Student: The target is 3-oxoadipate enol-lactonase 2 from Alphaproteobacteria: MKHSTSDGTVYQRNGFGPTVVLIHGLGMNRAMWQWQLPSLTKDFDVLTYDLWGHGESSNPPSRPSLRLFSNQLIGLLNEANVTTTGVVGFSIGGMIARRFTYDHPSRLSALAILNSAHDRTQKETEAVQTRADQSRESGPNAMVDAALERWFTHPFRLNNPKTIALVRGWLEANDPMVYPKIYQVFVEGNAELVEMIQSIECPTLVMTSQNDHGNTPEMTHRMADAIPGARSVILPKLMHMALAEDPDQINGHLLAFLRNALKI

The starting nanobody is: QVQLQESGGGLVQPGGSLRLSCAASGFTDDGVLLSWVRQAPGEGREWVSSITGSPGEKFYAKSVKGRFTIARDNVKNTLYLLMDSLKSDDTAVYYCAKLSLYSGRSFESWGQGTQVTVSS

Predicted starting complex, target first:
């Protein structure tokens, strides 16, 4: 069930059927997908893994970049004997998923991009760069409270202290010497992806939450408009961590999309 | 202030080659994405290729991958597009463009363009 690749990627494999790989967000790990697995594993062979520099995986073997993380994914798929897969990416994982699609279009059967940025304005770019600078200058732990406030609605934070503590624990576990370098990929990777997504040809779903201020409904609509045949979905009233806060909404849309795109 | 000037277009036979140049006075920043974009008569803009500042990673649209090569000379502040195996579908005005990671989301500057015509 838990496996390691020769390049230090830790992954898990659950379920049966067509393969789907899930790529977690910045500062998280493969456990971020725990609220999706019960639904998805009924129909799919689901791979979850830790990005380099996260969870139980090794640190990045060289300077972090979207190319480096795309290389991590192709290496994982090769060692797991996965010829083609649906790819679901959250936040930075959505950037990695787009880059992977550019790098390896024949290995991809469907693409779902969740709560991920596209074509940031100058103001939006400055805001993200400020957070990347803070992670470098003050350490990632200084940012945790502000992140949780951006990620979860206030009622959810009050009523679900165990989930909040779990996510806090993931954020606090990040290596302060590595995490800021990966945060810089989240800042800079946006620009290289803006035009290349026009070349994506597989079935694509782009989804975000109404109140995700870093990954807005407008970005999601523009991203879907730029990808041939893509559909957009906006989840009402939710914030960044909708996959944990209201998994039934996310899971419903994701499952319907993947069943259709992977022909089951 | 960035000034962009394209050159190197012309009339060429199918299967031929051209080298486009873009003089990019006024910038040397590694945080700049440089791109080639083309527009055929009566059509919208089509992204062709991009290159990052450092380490100079290159990206290509599917329609040109394997035939076109983008390159950047940071000493001369010049962007190049080497176009091989040209087809009639490559006929367009080619523009170079710049995107700063810190000044906006869209290409901020455009040149006047250079015409490439591929005809038998």
């Amino acid at each position: 069930m838990k496996h390691s690749t020769s390049d230090g990627t830790v992954y898990q494999r659950n379920g049966f059927g067509p393969t789907v790989v899930l790529i977690h967000g910045l500062g998280m790990n493969r456990a971020m997908w725990q609220w999706q697995l019960p639904s998805l594993t009924k129909d799919f062979d689901v791979l979850t893994y830790d990005l380099w520099g996260h969870g139980e995986s090794s640190n990045p073997p060289s300077r972090p970049s979207l190319r480096l993380f795309s290389n991590q994914l192709i290496g994982l798929l090769n060692e797991a004997n996965v010829t083609t897969t649906g790819v679901v990416g959250f936040s930075i994982g959505g950037m990695i998923a787009r880059r992977f699609t550019y790098d390896h279009p024949s290995r991809l059967s469907a693409l779902a991009i969740l709560n991920s940025a596209h074509d940031r304005t100058q103001k939006e770019t400055e805001a993200v760069q400020t957070r990347a600078d803070q992670s470098r200058e003050s350490g990632p732990n200084a940012m945790v409270d502000a992140a949780l406030e951006r990620w979860f609605t206030h009622p959810f934070r009050l009523n679900n202290p165990k989930t909040i503590a779990l996510v806090r624990g993931w954020l606090e576990a990040n290596d302060p010497m590595v995490y800021p370098k990966i945060y810089q990929v989240f800042v800079e990777g946006n620009a290289e992806l803006v035009e290349m997504i026009q070349s994506i040809e597989c079935p694509t779903l782009v989804m975000t939450s109404q109140n995700d201020h870093g990954n807005t409904p407008e970005m999601t609509h523009r991203m879907a408009d730029a990808i041939p045949g893509a559909r957009s979905v906006i989840l009402p009233k939710l914030m960044h961590m909708a996959l944990a806060e209201d998994p039934d909404q996310i899971n419903g849309h994701l499952l319907a999309f993947l069943r259709n795109a992977l022909k089951i | 202030q960035v000034q962009l000037q394209e050159s190197g277009g012309g009339l060429v036979q199918p299967g031929g080659s051209l080298r486009l140049s873009c003089a990019a006075s006024g910038f040397t920043d590694d945080g700049v994405l440089l791109s080639w974009v083309r527009q055929a008569p009566g059509e919208g803009r089509e992204w062709v290729s991009s290159i990052t500042g450092s380490p100079g990673e290159k990206f290509y649209a599917k329609s040109v991958k394997g035939r076109f090569t983008i390159a950047r000379d940071n000493v001369k502040n010049t962007l190049y597009l080497l176009m091989d195996s040209l087809k009639s579908d490559d006929t367009a005005v080619y523009y170079c463009a710049k995107l700063s990671l810190y000044s906006g989301r869209s290409f901020e500057s455009w040149g006047q363009g250079t015409q490439v015509t591929v005809s038998s």

Tutor: Every structure and every effect on binding here comes from computation rather than measurement.

Student: Numbering each chain sequentially, what does p.Glu57Asp in CDR2 do?

Tutor: It is expected to enhance affinity and becomes the incumbent. Both acids form salt bridges with target Arg67 and Arg99, close to the like-charged Glu192. Aspartate gives up some packing against Arg67, and binder Leu101 leaves target Ala191. The shorter side chain may position the charge better, but the contacts show no clear gain.

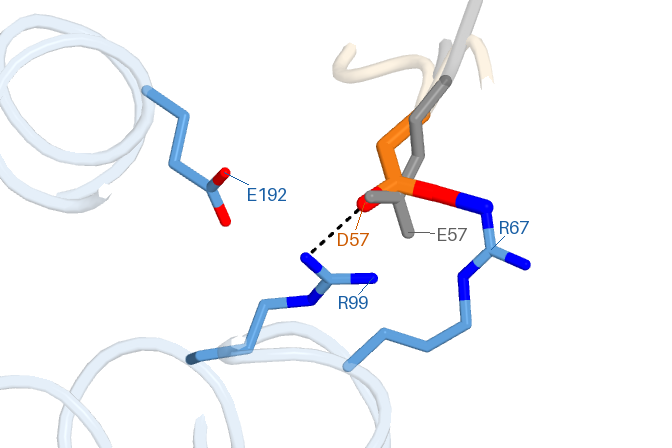
The p.Glu57Asp site, with the old side chain gray, the new one orange, and target Arg67, Arg99 and Glu192 blue. These views use one predicted model apiece and draw its polar contacts as dashes; the description keeps to bonds found in a majority of the models.

Student: What about p.Arg105Asn in CDR3?

Tutor: Predicted affinity is lower. Arg105 lies against target Asp119, Thr121 and the like-charged Arg222, shares a backbone hydrogen bond with Arg120 and pairs with Glu218. Asparagine, shorter and neutral, finds no lasting partner, and the nanobody sits differently.

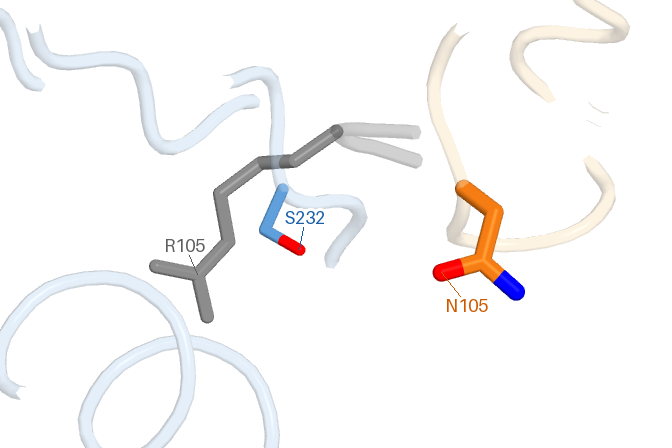
The p.Arg105Asn site with target Ser232, the old binder overlaid on the new pose.

Student: And p.Arg105Gln?

Tutor: It scores far below the incumbent. Glutamine cannot replace the salt bridge to target Glu218, which may matter, but this candidate has no reliable modelled placement to inspect.

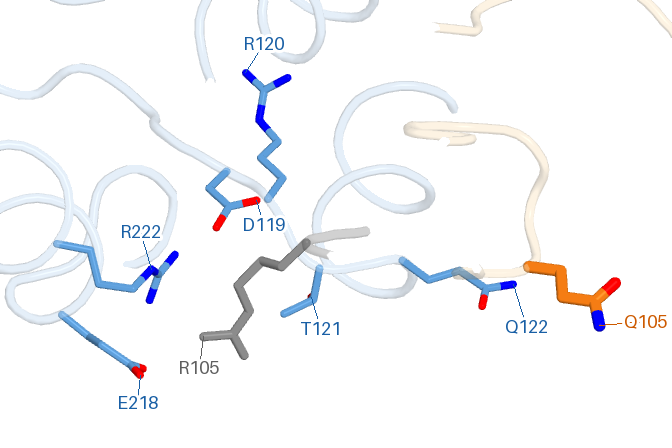
The p.Arg105Gln variant on the earlier pose, with target Asp119 to Gln122, Glu218 and Arg222.

Student: How does p.Phe59Met in CDR2 fare?

Tutor: It is expected to reduce affinity. Phe59 rests against target Arg99, Tyr102, Glu192 and Met196, whereas methionine keeps only Tyr102 and Glu192. The binder's own Tyr102 also loses its packing with target Gln129. A flat ring probably covers this helical surface better than a narrow, flexible chain.

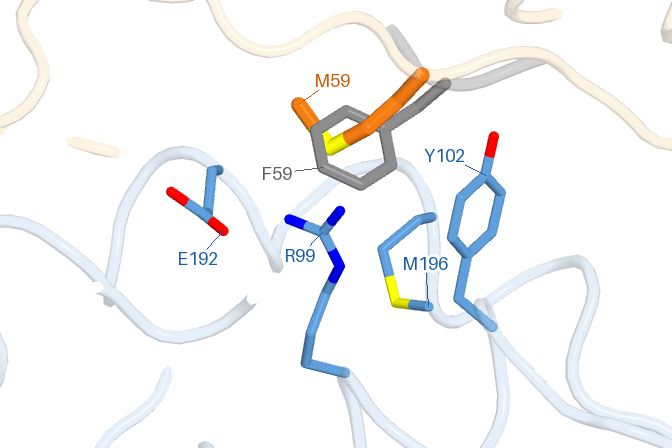
The p.Phe59Met site with target Arg99, Tyr102, Glu192 and Met196.

Student: What happens with p.Arg105Tyr?

Tutor: Predicted affinity is much lower. A rigid, neutral ring replaces the flexible cation that reaches target Glu218. The resulting complex is too uncertain to tell whether charge or shape is responsible.

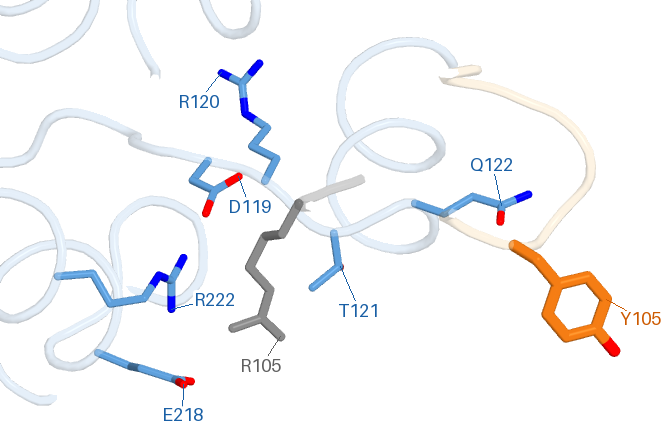
The p.Arg105Tyr variant on the earlier pose, with target Asp119 to Gln122, Glu218 and Arg222.

Student: And p.Ser103Asn, also in CDR3?

Tutor: This candidate scores far below the incumbent. Ser103 only grazes target Gln122, and the asparagine variant cannot be placed with confidence. The loop may need a small residue here, though so light a contact does not explain the drop.

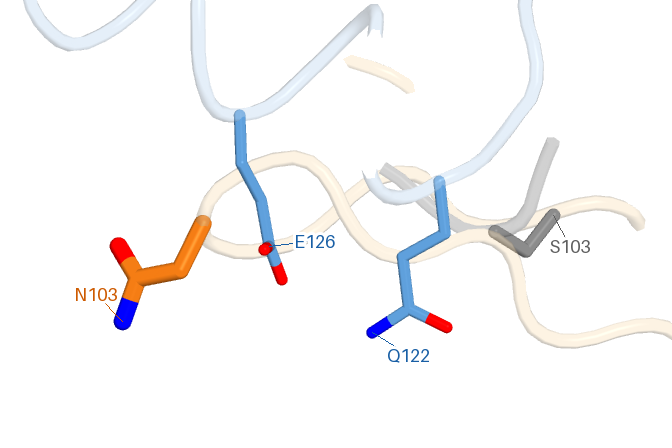
The p.Ser103Asn variant on the earlier pose, with target Gln122 and Glu126.

Student: What does p.Ser54Tyr in CDR2 do?

Tutor: Predicted affinity is much higher, and it joins Asp57 in the incumbent. Serine has no consistent contact, while tyrosine lies against Arg63 in a target loop and hydrogen-bonds to its backbone. That suits a side chain combining a broad ring with a polar tip. Elsewhere, binder Asp30 gains a salt bridge to the same arginine, and binder Leu33 and Thr52 meet target Ala191 and Glu192, respectively. The tyrosine may therefore help seat both CDR1 and CDR2.

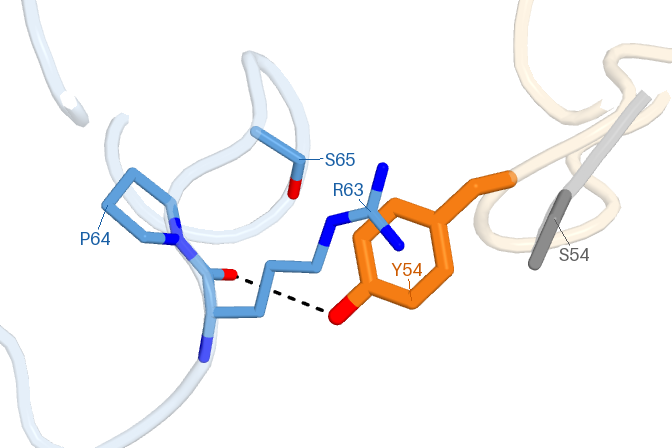
The p.Ser54Tyr site with target Arg63, Pro64 and Ser65.

Student: How about p.Tyr102Thr in the binder's CDR3?

Tutor: It scores above the incumbent and is carried forward. Tyrosine touches target Gln122, Thr125 and Gln129. Threonine keeps Gln129 and trades the others for Glu188. A compact polar residue plausibly fits more easily between these helical positions.

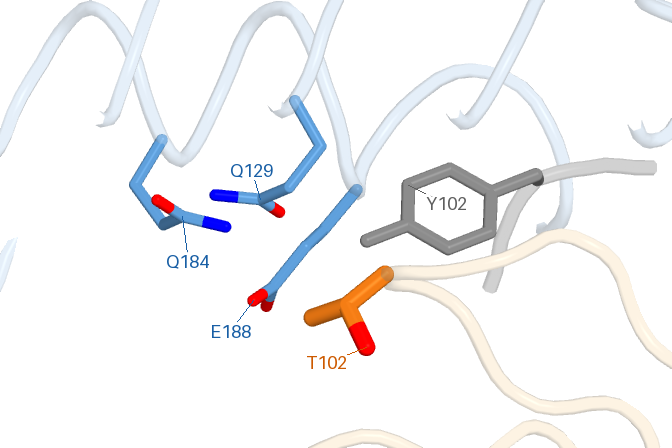
The p.Tyr102Thr site with target Gln129, Gln184 and Glu188, the old binder overlaid on the new pose.

Student: What comes of p.Tyr54Arg?

Tutor: It is expected to reduce affinity sharply. The ring contact and hydrogen bond with target Arg63 give way to a positive charge beside that arginine, which probably repels it. Binder Leu33, Thr52 and Pro55 lose contacts too. New ones from binder Trp47, Lys62 and Phe107 do not compensate.

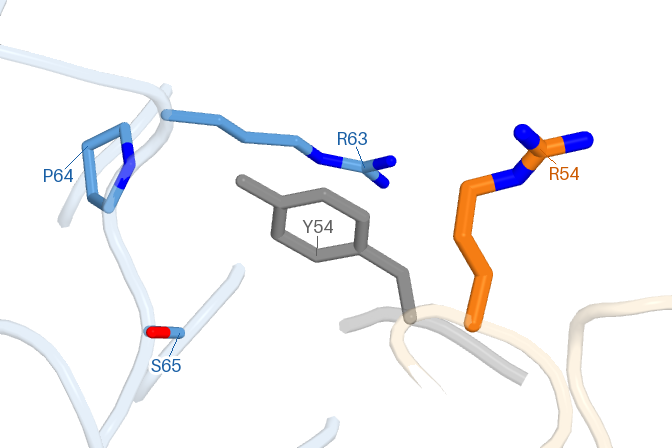
The p.Tyr54Arg site with target Arg63, Pro64 and Ser65.

Student: And next door, p.Pro55Glu?

Tutor: That scores below the incumbent. Proline nestles against target Ser65 and Arg67. Glutamate keeps Ser65 and makes a salt bridge and a backbone hydrogen bond to Arg67, while binder Trp47 gains target Gln198. However, binder Asp30, Leu33 and Thr52 lose their respective links to target Arg63, Ala191 and Glu192. Proline's rigidity may hold the loop in a shape that serves the wider interface.

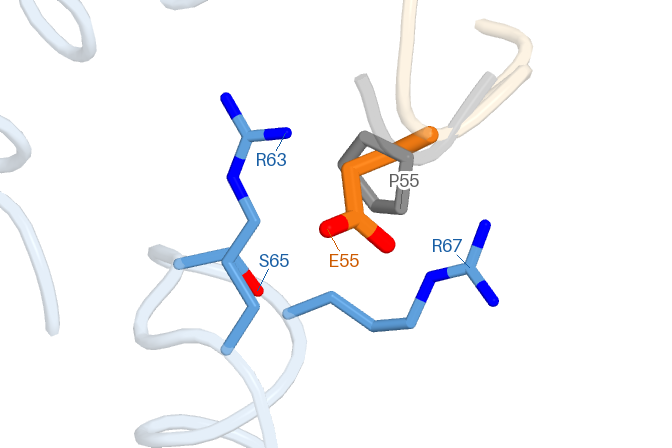
The p.Pro55Glu site with target Arg63, Ser65 and Arg67.

Student: What does p.Leu33Ile in CDR1 do?

Tutor: Predicted affinity is lower. Either isomer touches target Ala191 and Glu192, but with isoleucine, binder Thr102 parts from target Gln129 and Glu188, although binder Lys62 adds packing with target Glu201. Branching nearer the backbone may nudge CDR3 out of position.

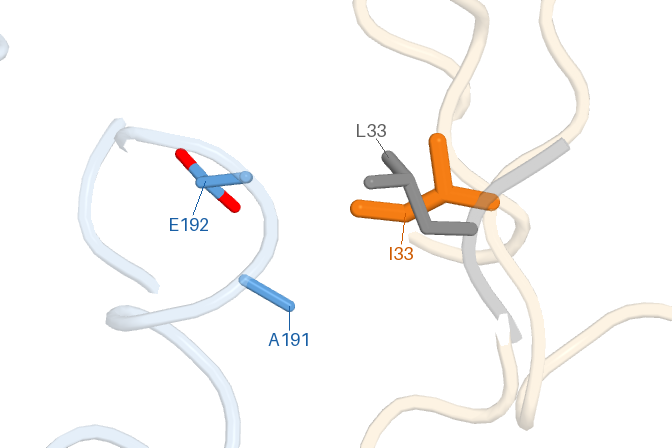
The p.Leu33Ile site with target Ala191 and Glu192.

Student: How does p.Arg105Tyr fare on the present incumbent?

Tutor: It scores far below it. Arg105 now merely brushes target Gln122, yet tyrosine again leaves no trustworthy model of the complex. The earlier salt bridge to target Glu218 thus cannot be the whole reason arginine is preferred.

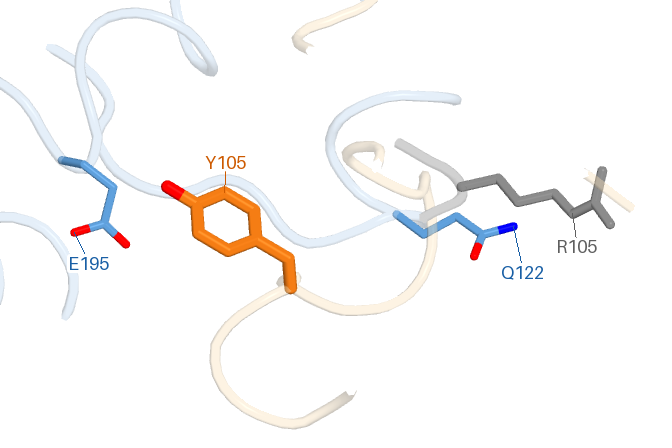
The p.Arg105Tyr variant on the incumbent's pose, with target Gln122 and Glu195.

Student: And p.Arg105Thr?

Tutor: Predicted affinity is far lower. Where arginine only skims target Gln122, threonine touches Asp119 and Arg120, hydrogen-bonding to the former and to the latter's backbone. Binder Leu33 loses target Ala191, but the contacts do not account for so large a decline.

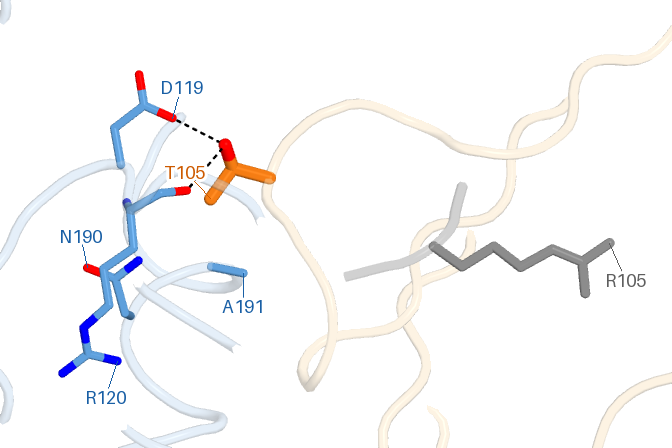
The p.Arg105Thr site with target Asp119, Arg120, Asn190 and Ala191, the old binder overlaid on the new pose.

Student: What about p.Leu99Trp in CDR3?

Tutor: Predicted affinity is essentially unchanged, so leucine stays. Leu99 scarcely reaches target Ala191, whereas tryptophan lies against Ala191 and Val194, and binder Lys62 adds contact with target Glu201. There seems to be room for bulk here, with no evident reward for filling it.

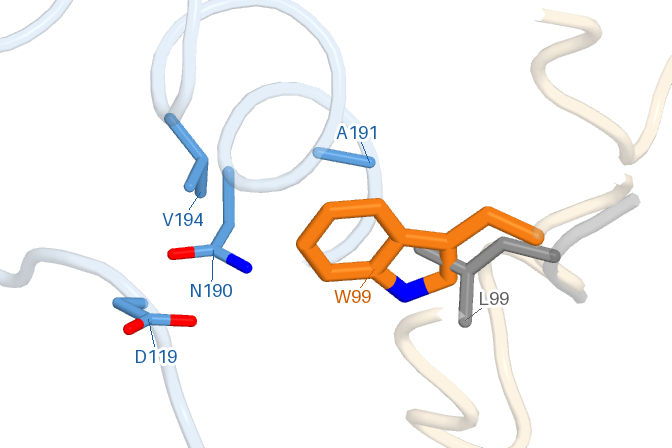
The p.Leu99Trp site with target Asp119, Asn190, Ala191 and Val194.

Student: What is the effect of p.Asp57Glu at this point?

Tutor: This reversion is expected to reduce affinity greatly. The salt bridges to target Arg67 and Arg99 survive, but close packing with Arg99 goes. Binder Phe59 gains target Met196, while binder Asp30, Leu33 and Thr52 lose target Arg63, Ala191 and Glu192. Both comparisons at this position favor aspartate, perhaps because glutamate's extra methylene holds the neighboring loops away from the surface.

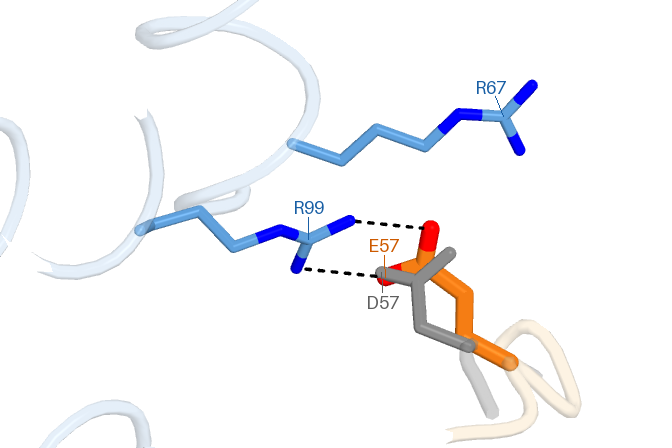
The p.Asp57Glu site with target Arg67 and Arg99.

Student: And p.Pro55Asp?

Tutor: It scores below the incumbent. Aspartate exchanges proline's packing against target Ser65 and Arg67 for a salt bridge and a backbone hydrogen bond to Arg67. Meanwhile, binder Tyr54 loses its hydrogen bond to target Arg63, and binder Leu33 and Asp57 lose packing with target Ala191 and Arg99. As with glutamate, the new charge pair seems to cost more nearby than it brings.

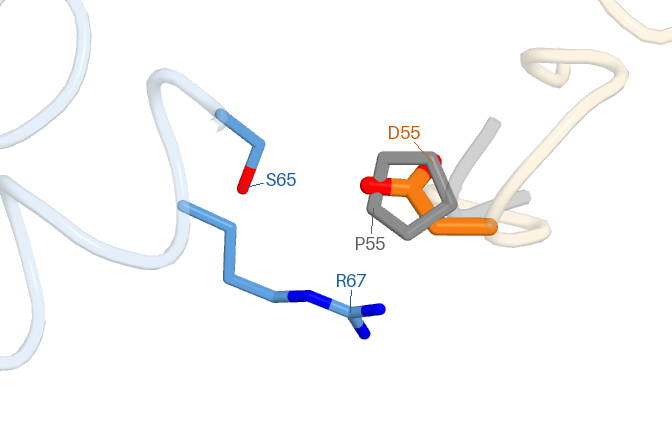
The p.Pro55Asp site with target Ser65 and Arg67.

Student: Which candidate is best overall?

Tutor: The one carrying p.Ser54Tyr/p.Glu57Asp/p.Tyr102Thr scores far above the start and has a confidently predicted interface. Its sequence is: QVQLQESGGGLVQPGGSLRLSCAASGFTDDGVLLSWVRQAPGEGREWVSSITGYPGDKFYAKSVKGRFTIARDNVKNTLYLLMDSLKSDDTAVYYCAKLSLTSGRSFESWGQGTQVTVSS

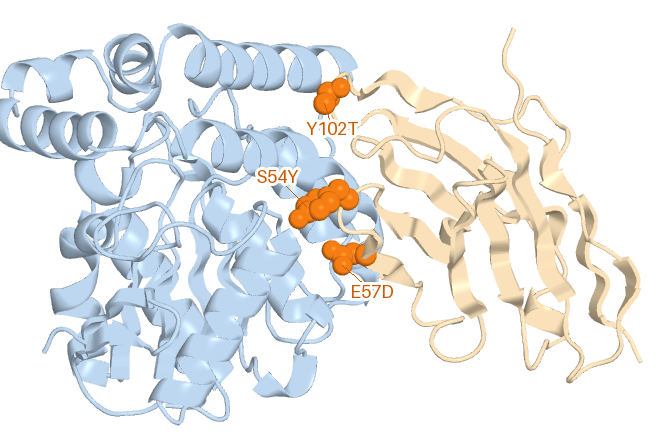
The whole final complex, with the target pale blue, the binder pale orange and side chains that differ from the start as orange spheres.

Student: So what does this target want from a binder?

Tutor: The predictions favor a CDR2 fitted to the target's arginines: tyrosine at 54 for Arg63, rigid proline at 55 against Ser65 and Arg67, a short acid at 57 for Arg67 and Arg99, and an aromatic ring at 59 across target Arg99, Tyr102 and Glu192. They also favor leucine at 33 against target Ala191 and Glu192, and compact threonine at 102 against target Gln129 and Glu188.

Other modelled contacts are untested by mutation. Binder Asp30 pairs with target Arg63, while binder Thr52 and Leu101 meet target Glu192 and Glu188. In the framework, Trp47 covers target Glu195 and Met196, Tyr60 makes a backbone hydrogen bond to target Tyr102, and Lys62 pairs with target Glu201.

The predictions disfavor arginine at binder position 54, acids at 55, the longer acid at 57, methionine at 59 and isoleucine at 33. They favor keeping Ser103 and Arg105, for reasons the contacts leave unclear. Above all, they argue against adding a local salt bridge or hydrogen bond at the expense of the surrounding fit.